# Mutating a nanobody against the plasmid maintenance system killer protein

The target is the plasmid maintenance system killer protein, or possibly one domain of it.

Target sequence: MQMRAFAKLNAIDAAIHLKDLHLPPSNRFEALKGERKEQYSIRINDRWRICFEWRNGNAEEVEIVDYH

Starting nanobody (the binder), numbered sequentially rather than by an antibody scheme: QVQLQESGGGLVQAGGSLRLSCAASGSDFSFDVMGWYRQAPGKQRELVAVIDSRDTDYADSVKGRFTISRDNAKNTVYLQMDSLRPEDTAVYYCNAYRFRGRIKPYWGQGTQVTVSS

Computed backbone of the complex, before any changes:
Amino acid sequence: MQMRAFAKLNAIDAAIHLKDLHLPPSNRFEALKGERKEQYSIRINDRWRICFEWRNGNAEEVEIVDYH
Amino acid sequence: QVQLQESGGGLVQAGGSLRLSCAASGSDFSFDVMGWYRQAPGKQRELVAVIDSRDTDYADSVKGRFTISRDNAKNTVYLQMDSLRPEDTAVYYCNAYRFRGRIKPYWGQGTQVTVSS
Repeated sequence: MQMRAFAKLNAIDAAIHLKDLHLPPSNRFEALKGERKEQYSIRINDRWRICFEWRNGNAEEVEIVDYH
Repeated sequence: QVQLQESGGGLVQAGGSLRLSCAASGSDFSFDVMGWYRQAPGKQRELVAVIDSRDTDYADSVKGRFTISRDNAKNTVYLQMDSLRPEDTAVYYCNAYRFRGRIKPYWGQGTQVTVSS
């Protein structure tokens, strides 16, 4: 596990609103489409993202995904 | 209910060593990822080491001096701290996550490490 990935888990947990994850801009926060519709992601680095669902103010079903 | 408990802190002279332990109690599941943070007075807490099932990673400030490890049979994570410096003085917290279901952090209460010059 990269240090950046672990720190991002803490950031997701600390977010009060989903929109808080737009900052810092390096998160490249996005709502996903297609098969991952209703999921969101934030960037770890050029290769990896954290994907998750947002339900009742909480992140759920976290997955670290290779975007390579 | 799962609780994390740190131990092994104390007072040590610069150049010395300490080994911190963090044990999970009240749980029959293992965590996907565990790590150690530290927070010195008046500073923001700092992530120093992380471990998952296969790999470890460290903050640059502790590389070569600190070693994180885990014992899955005991549901315990360790931080071996060698060549300690006064700037390593802080409260050390363990933190863990599992990815299934609602993500939430599990935190210990912290253990004080003081390095005298």

All structures and binding outcomes here are computational predictions, and none has been measured.

1. Once R102G is introduced, the binder is predicted to bind more weakly than the starting design, which remains the running best. Arg102, in the binder's CDR3 loop, lies against Asn58 and Glu60 on a strand of the target. With glycine, no reliable complex is obtained. Removing the side chain probably costs that packing and a favorable charge near Glu60, and may also loosen the loop.

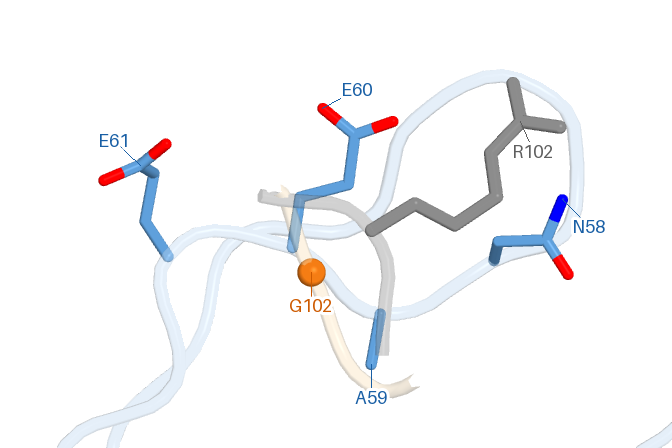
R102G beside target Asn58, Ala59, Glu60 and Glu61, with the old side chain in gray, the new one in orange and target residues in blue. These views use one predicted model apiece and draw its polar contacts as dashes; the description keeps to bonds found in a majority of the models.

2. If we introduce D57S/I103L, we see tighter predicted binding, and this variant becomes the running best. In CDR2, Asp57 contacts target Gln2 and Met3 and hydrogen-bonds to the Met3 backbone. Ser57 still rests on Met3 but bonds to the Met1 backbone instead. In CDR3, Leu103 keeps isoleucine's backbone hydrogen bond to target Ala59 and its packing against Ala59 and Val62, while exchanging Leu9 for Ile12. The mutations arrive together, so this comparison cannot credit either alone.

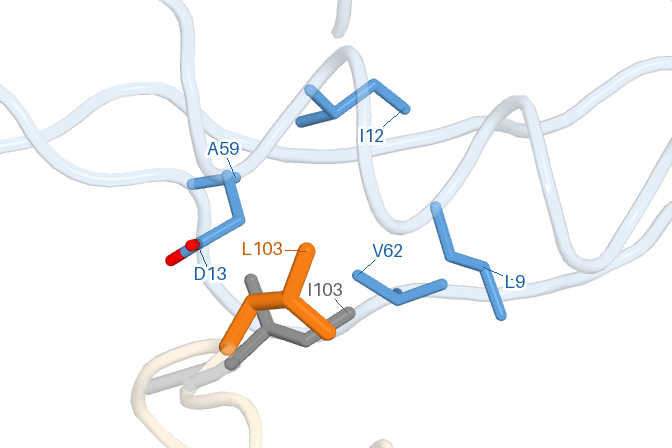
I103L with target Leu9, Ile12, Asp13, Ala59 and Val62.

3. The Y58R/L103I variant seems, in the model, to bind less strongly than the running best and is set aside. The binder's CDR2 position 58 only grazes target Met3, whether it holds tyrosine or arginine. Restoring Ile103 trades the contact with target Ile12 back for Leu9. That exchange is a plausible cause, though an effect of Arg58 cannot be excluded.

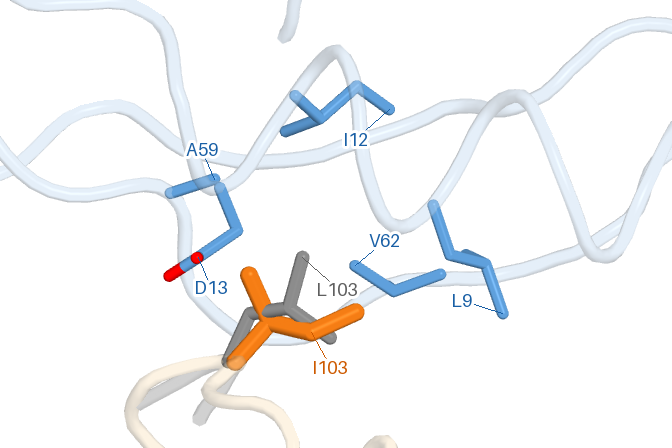
L103I with target Leu9, Ile12, Asp13, Ala59 and Val62.

4. G101H on the binder leaves predicted binding about level with the running best, so glycine stays. This CDR3 residue hydrogen-bonds to target Glu61 through its backbone, and histidine preserves the arrangement. The added ring finds no partner of its own, which may explain why it matters so little.

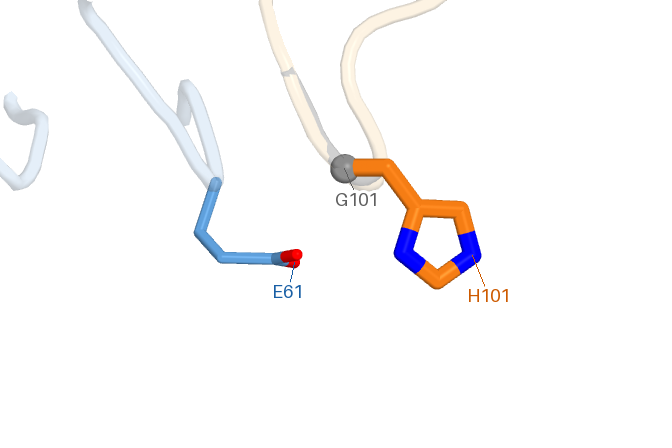
G101H next to target Glu61.

5. In predicted binding, the S57K variant is severely impaired, and it is dropped. The binder's Ser57 sits against target Met3 and bonds to the Met1 backbone, whereas the lysine variant cannot be placed on the target with confidence. A long, positively charged side chain probably fits poorly where a short polar one reaches the target's N-terminal backbone.

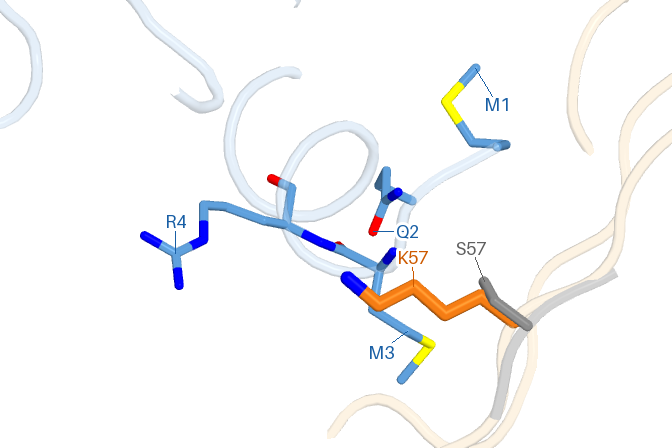
S57K, laid onto the earlier design's pose, with target Met1, Gln2, Met3 and Arg4.

6. Once P105Y is introduced, the binder is expected to be far weaker, so proline is kept. Pro105, in CDR3, rests against Asp13 on the target's helix. Tyrosine yields no dependable binding arrangement, suggesting that there is too little room for an aromatic ring.

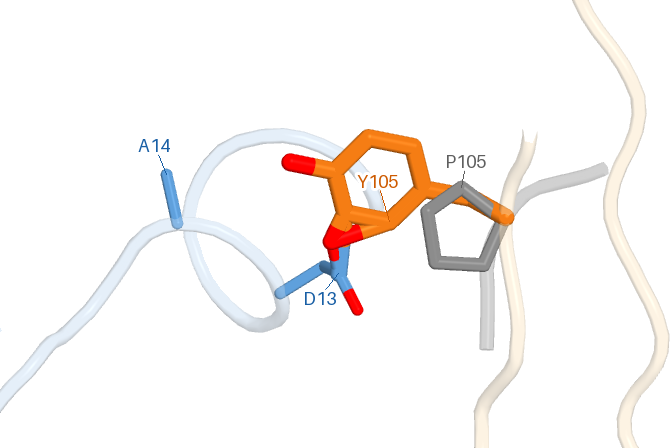
P105Y near target Asp13 and Ala14.

7. If we introduce R100S, computed binding holds about steady, and the running best is retained. Arg100 in CDR3 only brushes target Glu61, and serine does the same. Although arginine and glutamate carry opposite charges, their proximity here appears to contribute little.

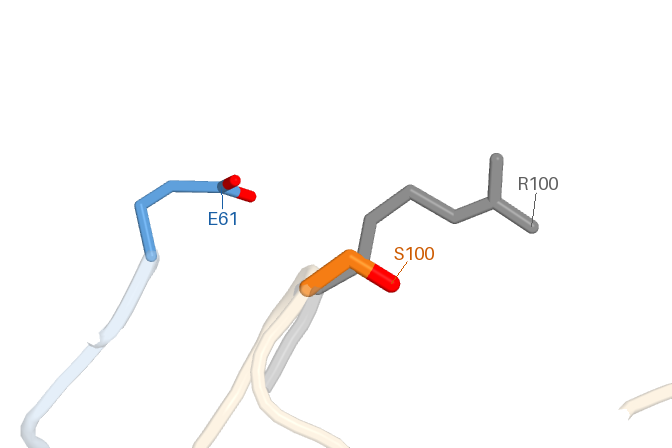
R100S next to target Glu61.

8. The P105N variant is predicted to bind less strongly than the running best and is not carried forward. Asparagine keeps proline's packing against target Asp13 and adds a hydrogen bond to it, so the contacts alone do not explain the decline. As with tyrosine, the space may be too tight, or the cost of stripping water from a polar amide may outweigh the new bond.

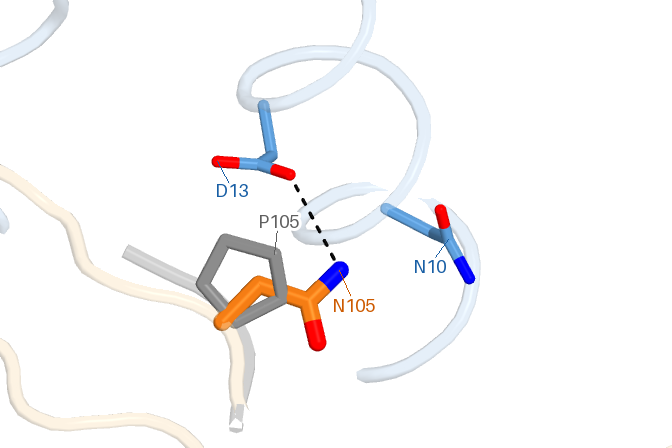
P105N with target Asn10 and Asp13.

9. G101R on the binder leaves modelled binding essentially flat, and Gly101 again stays. Arginine makes the same backbone hydrogen bonds to target Glu61 as glycine, with no salt bridge. Together with the histidine result, this suggests that position 101 works through its main chain.

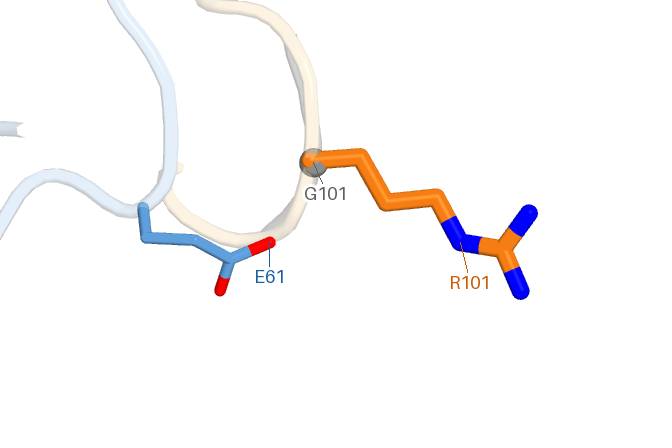
G101R next to target Glu61.

10. In predicted binding, the Y97I variant is improved, and it becomes the running best. Tyr97, in CDR3, packs against Phe6, Leu9 and Asn10 on the target's helix and hydrogen-bonds to Asn10. Isoleucine keeps only the hydrophobic partners, Phe6 and Leu9. Nearby, the binder's Phe99 loses its backbone hydrogen bond to target Val62 and its contact with Ile64, and Gly101 gives up part of its bonding to Glu61. These losses do not account for a gain. Perhaps the smaller aliphatic side chain lets CDR3 settle more comfortably against the helix.

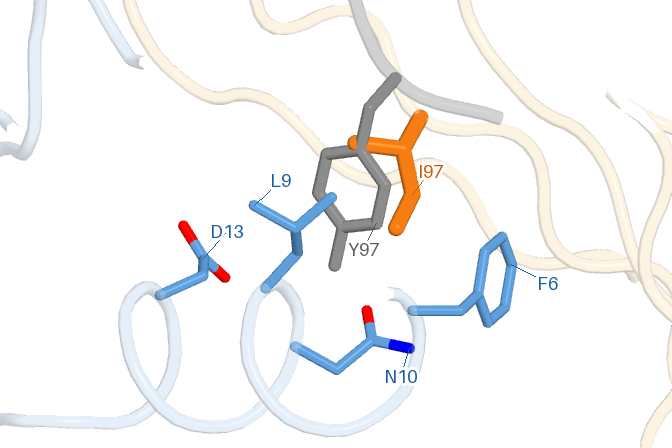
Y97I with target Phe6, Leu9, Asn10 and Asp13.

11. Once M34L is introduced, the binder is predicted to be neither appreciably tighter nor weaker, and methionine is retained. This CDR1 position has only marginal contact with target Phe6 before and after the mutation, so exchanging one hydrophobic side chain for another probably changes little at the interface.

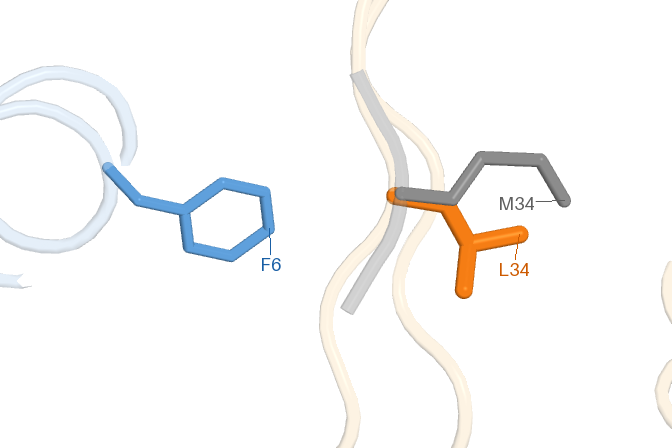
M34L near target Phe6.

12. If we introduce L103I, this time alone, we see far looser predicted binding, and leucine stays. In the running best, which now carries Ile97, the binder's Leu103 spans target Leu9, Ile12, Asp13 and Ala59. Isoleucine keeps Leu9 and Ala59, including the backbone hydrogen bond, but no longer reaches Ile12 or Asp13. The two side chains are isomers, so shape is the likely cause: leucine branches farther from the backbone and can carry its bulk toward the helix. This also supports a role for Leu103 in variants 2 and 3.

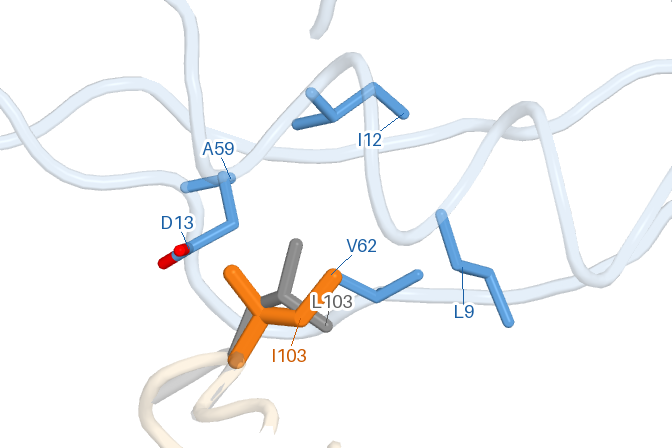
L103I in the Ile97 background, with target Leu9, Ile12, Asp13, Ala59 and Val62.

13. The V33Q variant appears, by computation, to bind much less strongly than the running best and is discarded. Val33, in CDR1, nestles against target Met1 and Phe6. With glutamine, the model finds no convincing complex. A longer side chain ending in a polar amide is probably a poor match for these nonpolar neighbors.

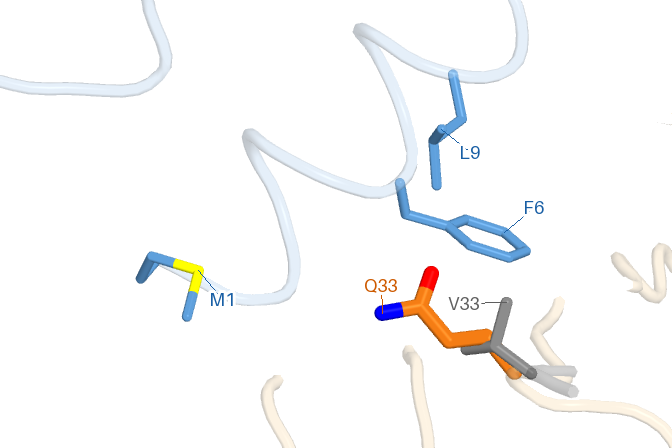
V33Q with target Met1, Phe6 and Leu9.

14. P105A on the binder raises predicted binding, giving a new running best. Alanine still packs against target Asp13 and now hydrogen-bonds to it through its backbone, although the binder's Leu103 loses contact with target Leu9. Unlike proline, alanine has a backbone NH to donate. Tyrosine and asparagine have one too, yet both fared worse in the earlier Tyr97 background, so the advantage probably lies in combining that NH with a very small side chain.

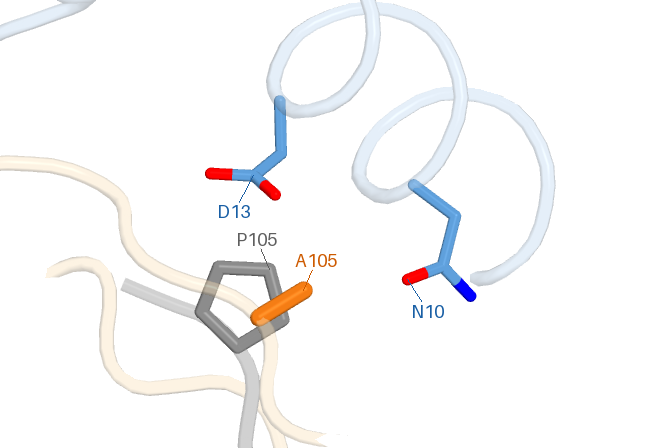
P105A with target Asn10 and Asp13.

15. In predicted binding, the M34Y variant is about unchanged, and Met34 stays. Like methionine and leucine, tyrosine scarcely meets target Phe6. That even an aromatic ring makes little difference suggests this binder side chain points away from the interface.

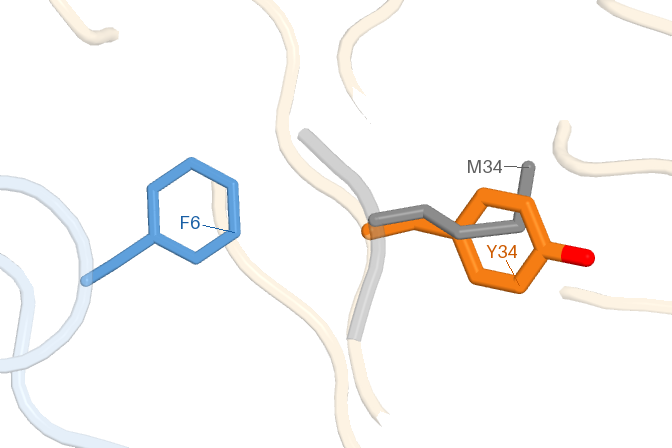
M34Y near target Phe6.

16. Once S57N is introduced, the binder is expected to be about as tight as before, so serine is kept. Asparagine reproduces serine's hydrogen bond to the target's Met1 backbone and its packing against Met3. Elsewhere, the binder's Trp107 gains contact with target Asn10, without evident benefit. Position 57 seems to accept either of these short, neutral, polar side chains, in contrast to lysine.

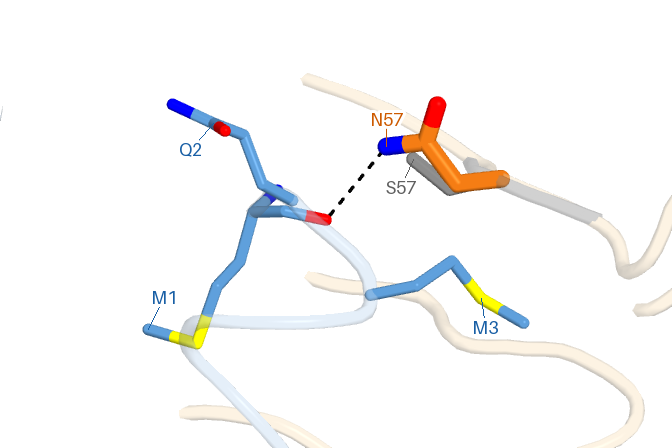
S57N with target Met1, Gln2 and Met3.

The best design overall is variant 14, which carries D57S/Y97I/I103L/P105A. Its interface is modelled with confidence, and it is predicted to bind far better than the starting nanobody.

Final sequence: QVQLQESGGGLVQAGGSLRLSCAASGSDFSFDVMGWYRQAPGKQRELVAVIDSRDTSYADSVKGRFTISRDNAKNTVYLQMDSLRPEDTAVYYCNAIRFRGRLKAYWGQGTQVTVSS

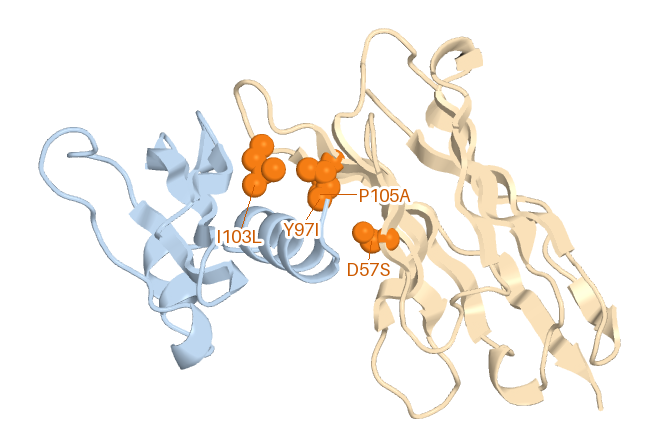
The whole final complex, with the target in pale blue, the binder in pale orange and the side chains that differ from the start as orange spheres.

The predictions favor a binder that covers the target's Met1, Met3, Phe6 and Leu9 with nonpolar side chains. The binder's Val33, Leu47, Val50 and Ile97 surround Phe6, while Phe99 bridges Met1, Leu9 and Val62. Isoleucine is preferred to tyrosine at position 97, and the binder's Tyr37 and Asn95 still supply hydrogen bonds to target Asn10. At the target's N-terminus, the binder's Asp52 and a short polar residue at 57, serine or asparagine, bond to the Met1 backbone.

Along the rest of CDR3, the predictions favor arginine at 102, which forms a salt bridge with target Glu60 in the final model. Position 103 does best with leucine, which reaches target Ile12 while its backbone pairs with Ala59, and position 105 with alanine, which offers its backbone to target Asp13. Binder positions 34, 100 and 101 tolerate the mutations tried but gain nothing from them. The choices predicted to weaken binding, and so to be avoided, are glutamine at 33, lysine at 57, glycine at 102, isoleucine at 103, and a larger side chain such as asparagine or tyrosine at 105.